The binder, an antibody Fv, covers a two-part surface on a polyhydroxyalkanoic acid system family protein from Candidatus Accumulibacter. On one side are strands bearing charged side chains, and on the other are helices rich in hydrophobic ones, with a short proline-glycine loop between them.

Target sequence: MSEIIIRRRHDKSLAEARTAAEHMAGELQEEFGLDYAWDGNRMRFKRPGVTGELTLDEKEVSLSIRLGLLLFAVKPAIERAAHRYFDENFPV

Starting design: VH: EVQLLESGGGLEQPGGSLRLSCVVSGFTFSELDLNWVRQAPGKGLEWVAIITDDSTFIYHADSVKGRFTISRDDSKNTLFLQMNNLRAEDTAVYYCTTAPFDLDPSFLDFWGQGTLVTVSS VL: DIVMTQSPLSLPVSPGEPASISCRSTQSLVFHGILLLDWYLQKPGQSPQLLIYLASNRASGVPDRFSGSGSGTYFTLKISRVEAEDFGVYYCVQSYNYPYTFGQGTKLEIK

Here is the predicted structure of the unmutated complex.
């Protein structure tokens, strides 16, 4: 029931933004074991107990991550990593 | 009360096809990741496939990949396993289940009673 | 895929005796401090039932003679005094990654 939400404007083309999103997904996969799949302009993330969604359009990118109750203790680590990877791939 | 009820098992020849169904009642179907797990006679449990609650992620065991397809119809509260190109080693009781659980205490560990698939020439 | 290996595969025990079953994984099942290993019991003619989740937590209705423990890649289920209703096949399963994988099973049987 815990949720992490990050939103940001970007000035990338949609193709560049999509590539940046995939790089961020790779970082999340390596650290937290999240698999990803595209569904149109949405990227969905999944592992046991964690779900996430990245939504992408021409001007904005948003990321939401939901954690199961038994994983509450992991929230600070995922949140810090999500902010870090987001800043690296979609700099202000 | 929560029930998972499998059907569609039976006798088939090698190379044949079967479609298994699992009807879920007594719980919100759209909130569940669902699995097929099988058990050959006198053998242990083998995970076969999982489909996530939104169908975005689908995984199959290597032993069945390309031959079996898991799917779900949320309007009918039904999980399916389409089994093509059957082999003798596919002979097993097939369970639908929510186990192993995804770490949310709102979900209970549910198993069906199983449906027997026999593949023999 | 993560391979789960149980030992022993068969465990003859008289009622009233203790029993210990081990499970080893080919990689760590620690997810940021949480052990993603469960234990199931399958009694003859029945579907499996959950006994222990997250290595050490007893499921609802499971007697306190059952205990689980472990670290990283090595896990143990103990029964302090085996009762008649405890005979059957015990499975460990990892929920660290898809696909979920089971150990081969340990048959607890009357000596």
């Amino acid at each position: 029931m815990s949720e992490i939400i990050i939103r940001r404007r970007h000035d990338k083309s949609l193709a560049e933004a999509r590539t940046a999103a995939e790089h961020m997904a790779g970082e999340l996969q390596e650290e937290f074991g999240l698999d990803y799949a595209w569904d149109g302009n949405r990227m969905r993330f999944k592992r046991p107990g964690v779900t996430g969604e990245l939504t992408l359009d021409e001007k904005e990118v948003s990321l939401s991550i939901r954690l199961g109750l038994l994983l509450f203790a992991v929230k600070p680590a995922i949140e810090r990593a999500a902010h870090r990877y987001f800043d690296e791939n979609f700099p202000v | 009360e929560v029930q998972l009820l499998e059907s569609g098992g039976g006798l088939e020849q090698p190379g044949g096809s079967l479609r298994l169904s699992c009807v879920v009642s007594g719980f919100t179907f759209s909130e569940l990741d669902l699995n097929w797990v099988r058990q050959a006679p006198g053998k242990g449990l083998e995970w076969v496939a999982i489909i996530t609650d939104d169908s975005t992620f689908i995984y199959h065991a290597d032993s069945v990949k390309g031959r079996f397809t898991i799917s779900r119809d949320d309007s009918k509260n039904t999980l399916f396993l389409q089994m093509n190109n059957l082999r003798a080693e596919d002979t097993a009781v097939y369970y639908c289940t929510t186990a192993p659980f995804d770490l949310d205490p709102s979900f209970l560990d549910f198993w069906g009673q199983g449906t027997l698939v026999t593949v023999s020439s | 895929d993560i391979v789960m290996t149980q030992s022993p595969l068969s465990l003859p025990v008289s009622p009233g005796e203790p029993a210990s079953i081990s499970c080893r994984s080919t990689q760590s099942l620690v997810f940021h401090g949480i052990l993603l290993l469960d234990w199931y019991l399958q009694k003859p003619g029945q579907s499996p039932q959950l006994l222990i989740y997250l290595a050490s937590n007893r499921a609802s209705g499971v007697p306190d003679r059952f205990s689980g423990s472990g670290s990283g890649t090595y896990f143990t289920l103990k029964i302090s005094r085996v009762e008649a209703e405890d005979f059957g096949v015990y499975y460990c399963v990892q929920s660290y990654n898809y696909p979920y994988t089971f150990g081969q099973g340990t048959k607890l049987e009357i000596k």

All structures and outcomes here are a model's predictions rather than measurements, and real binding may differ. Binder residues are marked HC (heavy chain) or LC (light chain) and numbered sequentially along each chain; unmarked residues are the target's.

## Mutant 1: HC 57 and 103, LC 34

The swaps are HC Phe57→Glu + HC Leu103→Ile + LC Ile34→Met. HC Phe57 lies across target strand residues Asp35 to Ala37 and Arg44 to Lys46, HC Leu103 grazes Gly68 to Leu70, and LC Ile34 rests on Leu71.

Predicted binding is far weaker, and the start remains the working design. The mutant cannot be placed with confidence, so its contacts are unknown. Trading a broad aromatic face for a charge is one plausible cause.

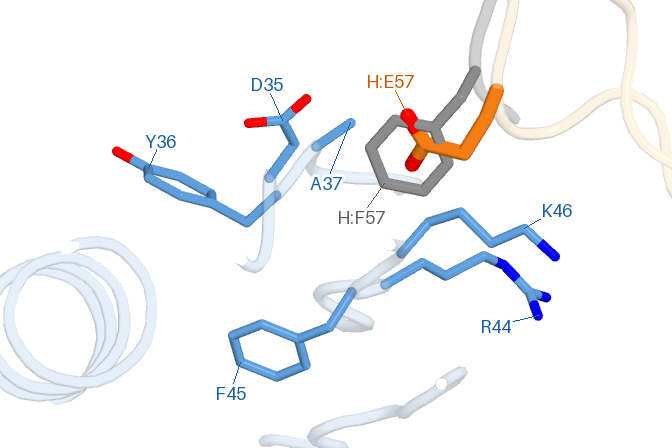
HC Phe57→Glu, overlaid on the earlier pose, with the old side chain gray, the new one orange, and target Asp35 to Ala37 and Arg44 to Lys46 blue. Only one of the repeated predictions is pictured each time, with dashes for its possible hydrogen bonds; the description keeps to bonds found in a majority of the models.

## Mutant 2: HC 52, LC 32 and 96

This mutant combines HC Thr52→Asn + LC His32→Phe + LC Tyr96→Trp. HC Thr52 touches Lys46, LC His32 meets target Phe32 and Val74, and LC Tyr96 makes a backbone hydrogen bond with Arg47.

It comes out far ahead in the prediction and becomes the working design. LC Phe32 extends its reach to Ala77, Ile78 and Ala81. LC Trp96 keeps the backbone bond and adds target Phe32 and Gly33, while HC Asn52 has no stable contact. Fuller burial of the hydrophobic helical patch probably helps, though no swap is tested alone.

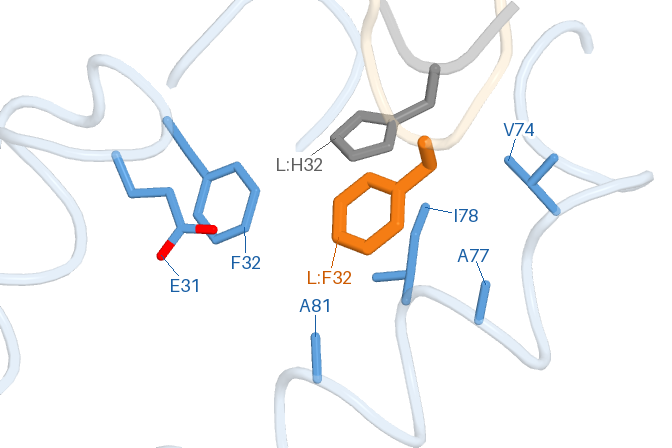
LC His32→Phe beside target Phe32, Val74, Ala77, Ile78 and Ala81.

## Mutant 3: HC 55 and 56

HC Ser55→Asp + HC Thr56→Ile changes two CDR-H2 residues that lack stable target contacts in the working design.

The pair is predicted to strengthen binding and is kept. HC Ile56 settles against Arg44, and neighboring HC Phe57 picks up Asp35, Tyr36 and Arg44. Isoleucine may seat the loop better on the strands. HC Asp55 finds no partner, though its charge could suit this basic stretch.

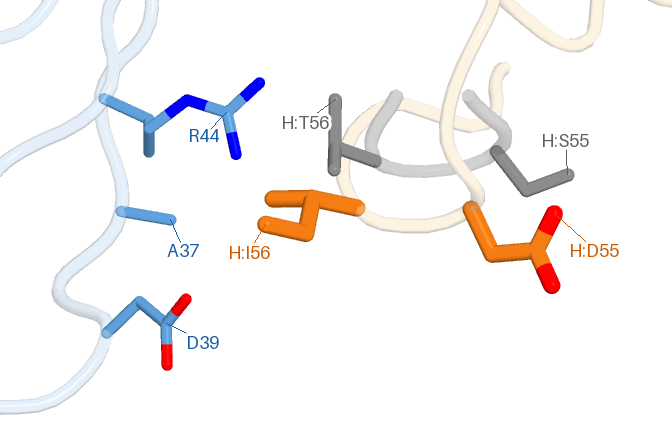
HC Ser55→Asp + HC Thr56→Ile near target Ala37, Asp39 and Arg44, with the old binder overlaid on the new pose.

## Mutant 4: LC 32 and 98

In LC Phe32→Lys + LC Tyr98→Trp, the outgoing phenylalanine covers the helical patch and the tyrosine lies against Arg47 and Pro48.

The mutant falls far behind in the prediction. LC Lys32 forms a salt bridge with Glu31 but gives up Ala77, Ile78 and Ala81, while LC Trp98 adds Lys46. An ion pair at the edge probably cannot repay the lost hydrophobic burial.

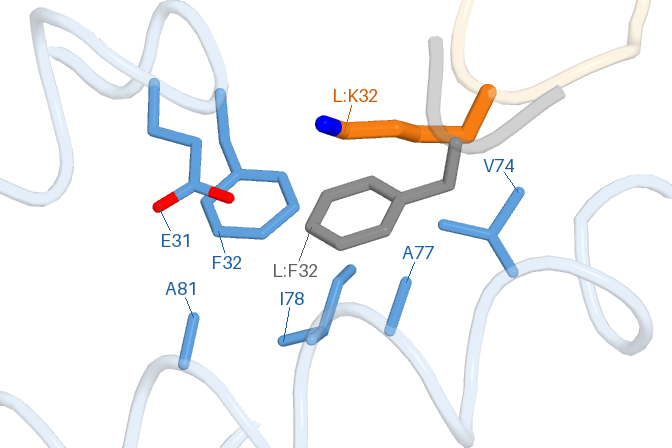
LC Phe32→Lys with target Glu31, Phe32, Val74 and Ile78.

## Mutant 5: LC 32 and 96

LC Phe32→His + LC Trp96→Tyr restores two starting residues. The phenylalanine spans the helical patch, and the tryptophan touches target Phe32 and Gly33.

Predicted binding is much weaker. LC His32 hydrogen-bonds to the Glu31 backbone but loses Ala77, Ile78 and Ala81, and LC Tyr96 retains only its backbone bond to Arg47. Since HC Asn52 is still present, the light-chain pair likely accounts for mutant 2's gain.

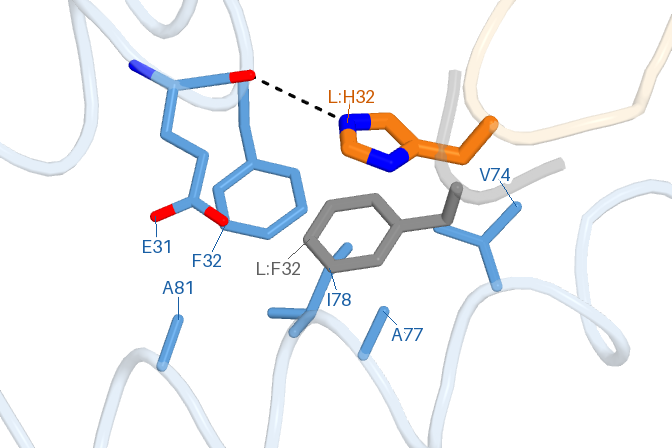
LC Phe32→His among target Glu31, Phe32, Val74 and Ala81.

## Mutant 6: LC 36 and 97

Here the swaps are LC Leu36→Gln + LC Asn97→Arg. The leucine only brushes Arg47, and the asparagine hydrogen-bonds to the Gly33 backbone.

Predicted binding is stronger, and both swaps enter the working design. LC Gln36 hydrogen-bonds to Arg47, whereas LC Arg97 just skims Gly33 and Pro48. An amide should suit arginine's polar end better than leucine does, although new packing by the flanking LC Trp96 and LC Tyr98 leaves room for an indirect contribution from LC Arg97.

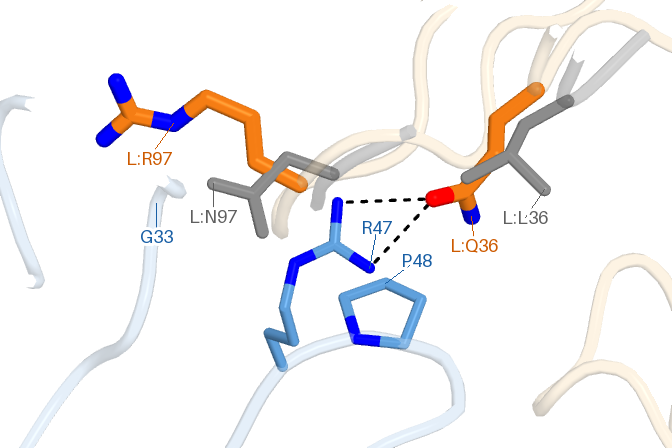
LC Leu36→Gln + LC Asn97→Arg around target Gly33, Arg47 and Pro48.

## Mutant 7: LC 32 and 95

LC Phe32→Tyr + LC Ser95→Lys adds a hydroxyl to the ring on the helical patch and replaces a serine that grazes Pro48.

This combination is predicted to weaken binding. LC Tyr32 loses Ala81, LC Lys95 gains nothing, and HC Leu103 loses its backbone hydrogen bonds with Leu69 and Leu70. The hydroxyl may fit the nonpolar patch poorly, or the lysine may disturb CDR-H3.

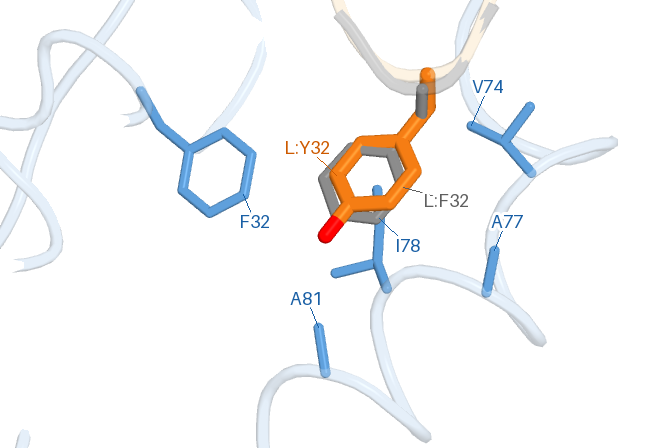
LC Phe32→Tyr against target Phe32, Val74, Ala77, Ile78 and Ala81.

## Mutant 8: LC 36 and 98

LC Gln36→Ser + LC Tyr98→Ile shortens Arg47's hydrogen-bond partner and replaces a ring lying along Lys46, Arg47 and Pro48.

In the prediction, the mutant comes out behind. Neither new side chain holds a target contact. Serine is probably too short to reach Arg47, but the two losses cannot be separated here.

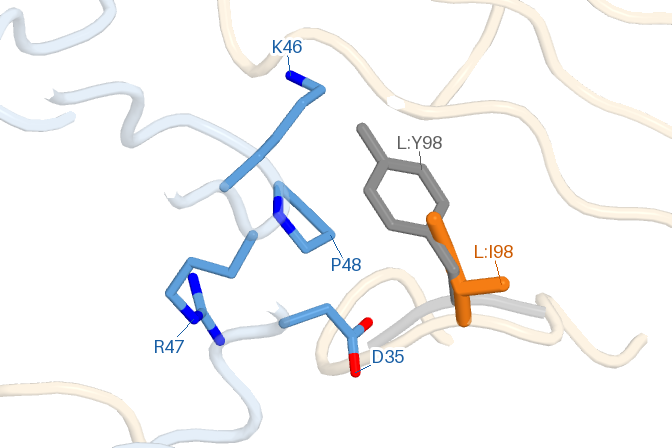
LC Tyr98→Ile near target Asp35, Lys46, Arg47 and Pro48.

## Mutant 9: HC 33 and 57, LC 96

The mutant carries HC Asp33→Lys + HC Phe57→Glu + LC Trp96→Tyr. HC Asp33 forms a salt bridge with Lys46, HC Phe57 covers the strands, and LC Trp96 touches target Glu31 to Gly33.

Binding is predicted to weaken sharply. HC Lys33 has no stable partner, HC Glu57 reaches only Lys46 and Thr51, and the salt bridge from HC Asp54 to Arg44 disappears. LC Tyr96 stays engaged and bonds to the Glu31 backbone. Charge reversal and ring removal together likely loosen the hold on the strands.

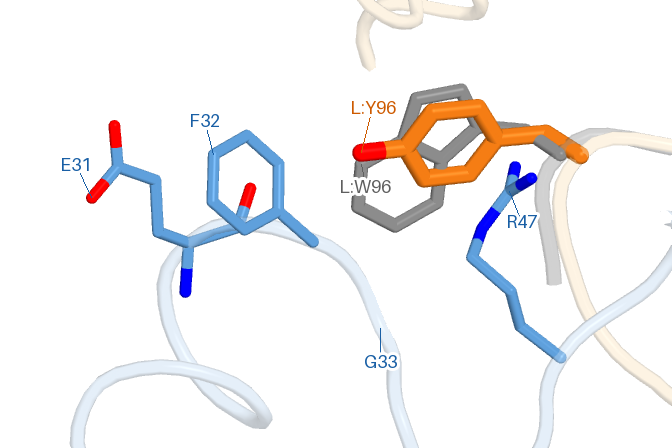
LC Trp96→Tyr beside target Glu31, Phe32, Gly33 and Arg47.

## Mutant 10: HC 57, LC 32 and 97

HC Phe57→Tyr + LC Phe32→Gln + LC Arg97→Gly alters the rings on the strands and the helical patch, plus an arginine at the fringe of Gly33 and Pro48.

The prediction puts this mutant far behind. HC Tyr57 hydrogen-bonds to the Phe45 backbone but leaves Asp35 to Ala37. LC Gln32 keeps only target Phe32 and Val74, and LC Gly97 scarcely meets Pro48. Reduced packing on both sides of the site is the likely cost.

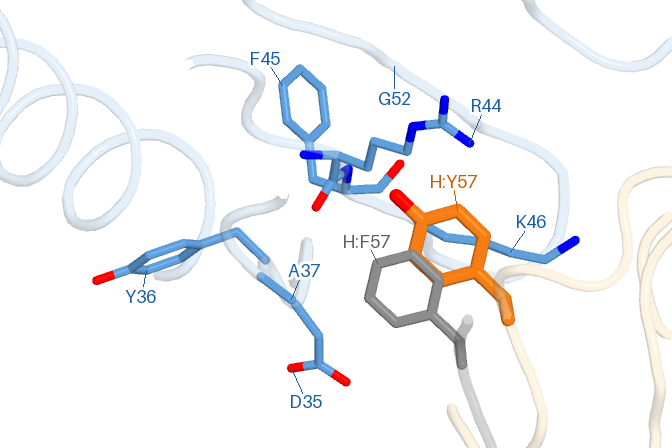
HC Phe57→Tyr over target Asp35 to Ala37 and Arg44 to Lys46.

## Mutant 11: HC 102, LC 32

In HC Asp102→Glu + LC Phe32→Tyr, the original aspartate lightly touches Pro48, Gly49 and Gly68, while the phenylalanine reaches across to Ala81.

Predicted binding is weaker. The longer HC Glu102 gains a salt bridge with Lys46 and rests on Pro48, but LC Tyr32 again misses Ala81. The parallel with mutant 7 points toward the tyrosine, without clearing the glutamate.

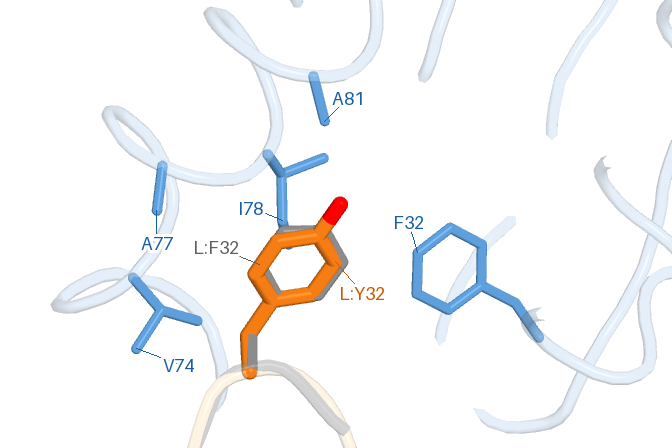
LC Phe32→Tyr with target Phe32, Val74, Ile78 and Ala81.

## Mutant 12: LC 32 and 97

LC Phe32→His + LC Arg97→Asn returns two positions to their starting residues. The phenylalanine covers the helical patch, and the arginine skims Gly33 and Pro48.

The result is much weaker predicted binding. As in mutant 5, LC His32 bonds to the Glu31 backbone and abandons Ala77, Ile78 and Ala81. LC Asn97 only grazes Pro48, so the uncovered patch is the likelier cause.

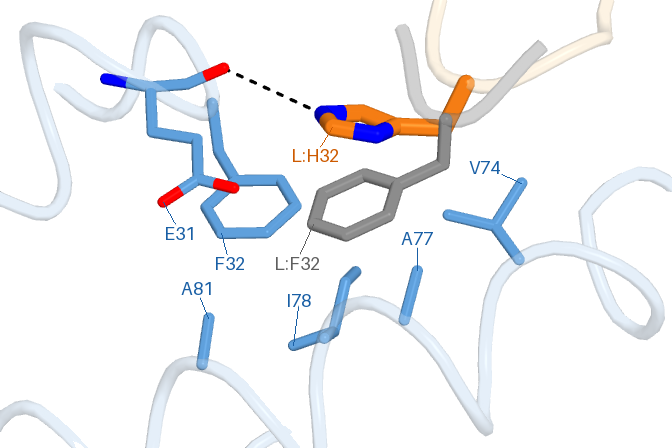
LC Phe32→His near target Glu31, Ala77, Ile78 and Ala81.

## Mutant 13: LC 31 and 32

LC Phe31→Ser + LC Phe32→Tyr changes adjacent CDR-L1 rings. LC Phe31 nestles among target Phe32, Arg47, Val50 and Leu71, and its neighbor sits on the helical patch.

This mutant comes out far behind in the prediction, with no reliable placement from which to read contacts. The drop exceeds those of the other LC Tyr32 mutants, suggesting that LC Phe31 is an anchor in its own right.

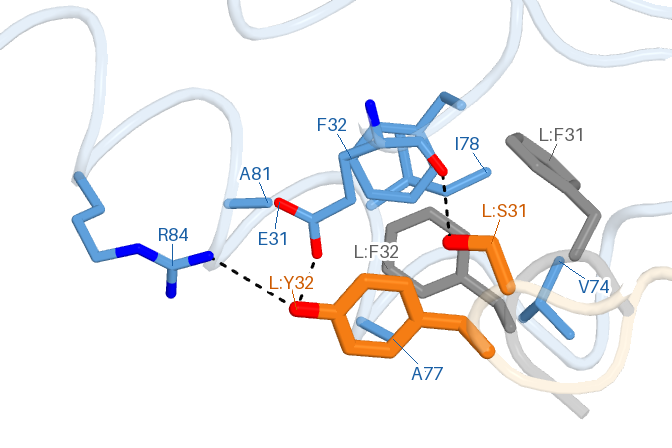
LC Phe31→Ser + LC Phe32→Tyr with target Phe32, Val74, Ile78 and Arg84.

## Mutant 14: HC 57 and 103

The swaps are HC Phe57→His + HC Leu103→His. The phenylalanine spans the strands. The leucine contacts Gly49, Leu70 and Leu71, and its backbone pairs with those of Leu69 and Leu70.

Together they are predicted to weaken binding. HC His57 retains only Lys46, and HC His103 merely brushes Leu70, without the backbone bonds. Histidine is probably too polar to reproduce the packing at one or both sites.

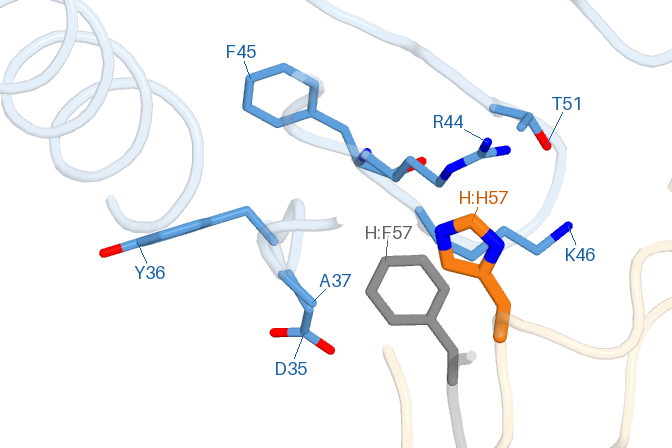
HC Phe57→His by target Asp35, Tyr36, Arg44 and Lys46.

## Mutant 15: LC 96 and 98

LC Trp96→Met + LC Tyr98→Gln replaces two CDR-L3 aromatics, which cover target Glu31 to Gly33 and Lys46 to Pro48, respectively.

Predicted binding is about the same, and the working design stands. LC Met96 keeps target Phe32 and the backbone bond to Arg47, while LC Gln98 only grazes Asp35. HC Leu103 loses its backbone bonds, but LC Arg97 gains hydrogen bonds to the backbones of Gln29 and Glu30. These may compensate, though the contacts do not fully explain the tie.

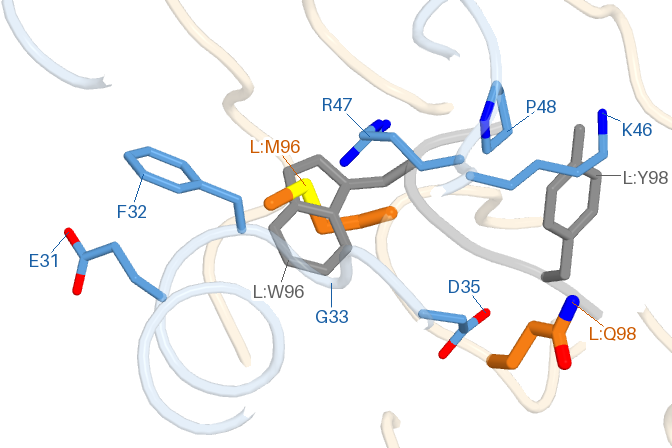
LC Trp96→Met + LC Tyr98→Gln with target Phe32, Asp35, Arg47 and Pro48.

## What this target wants

The best design overall is mutant 6, far ahead of the start in the prediction and with a confidently modelled interface. It carries HC Thr52→Asn + HC Ser55→Asp + HC Thr56→Ile + LC His32→Phe + LC Leu36→Gln + LC Tyr96→Trp + LC Asn97→Arg.

Final design: VH: EVQLLESGGGLEQPGGSLRLSCVVSGFTFSELDLNWVRQAPGKGLEWVAIINDDDIFIYHADSVKGRFTISRDDSKNTLFLQMNNLRAEDTAVYYCTTAPFDLDPSFLDFWGQGTLVTVSS VL: DIVMTQSPLSLPVSPGEPASISCRSTQSLVFFGILQLDWYLQKPGQSPQLLIYLASNRASGVPDRFSGSGSGTYFTLKISRVEAEDFGVYYCVQSWRYPYTFGQGTKLEIK

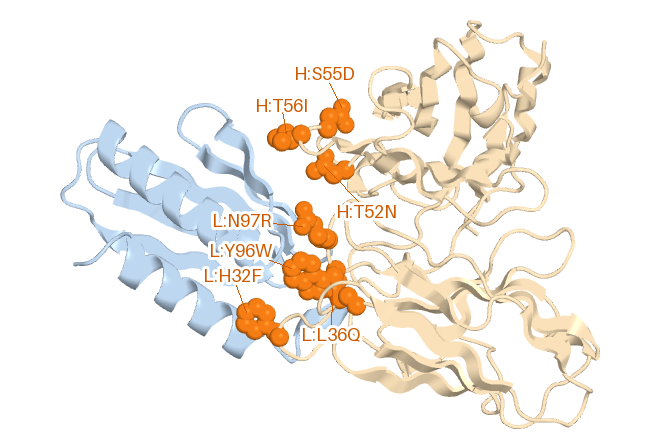
The whole final complex, with the target pale blue, the binder pale orange, and side chains that differ from the start as orange spheres.

On the helical side, the predictions favor hydrophobic cover: LC Phe32 reaching Ala77, Ile78 and Ala81, LC Phe31 beside it, and HC Leu103 against Leu70 and Leu71. The evidence is strongest at LC 32, where every mutant replacing phenylalanine falls behind, although each also carries other swaps.

On the strands, they favor phenylalanine at HC 57, supported by HC Ile56, with the acidic HC Asp33 and HC Asp54 facing Lys46 and Arg44. Between the two sides, Arg47 appears to prefer a hydrogen-bond partner with the reach of LC Gln36. LC 96 and 98 look more tolerant, accepting methionine and glutamine as a pair.

The predictions argue against polar or charged replacements for the three phenylalanines, even one as modest as tyrosine. In these mutants, a new hydrogen bond or salt bridge never makes up for the packing those rings lose.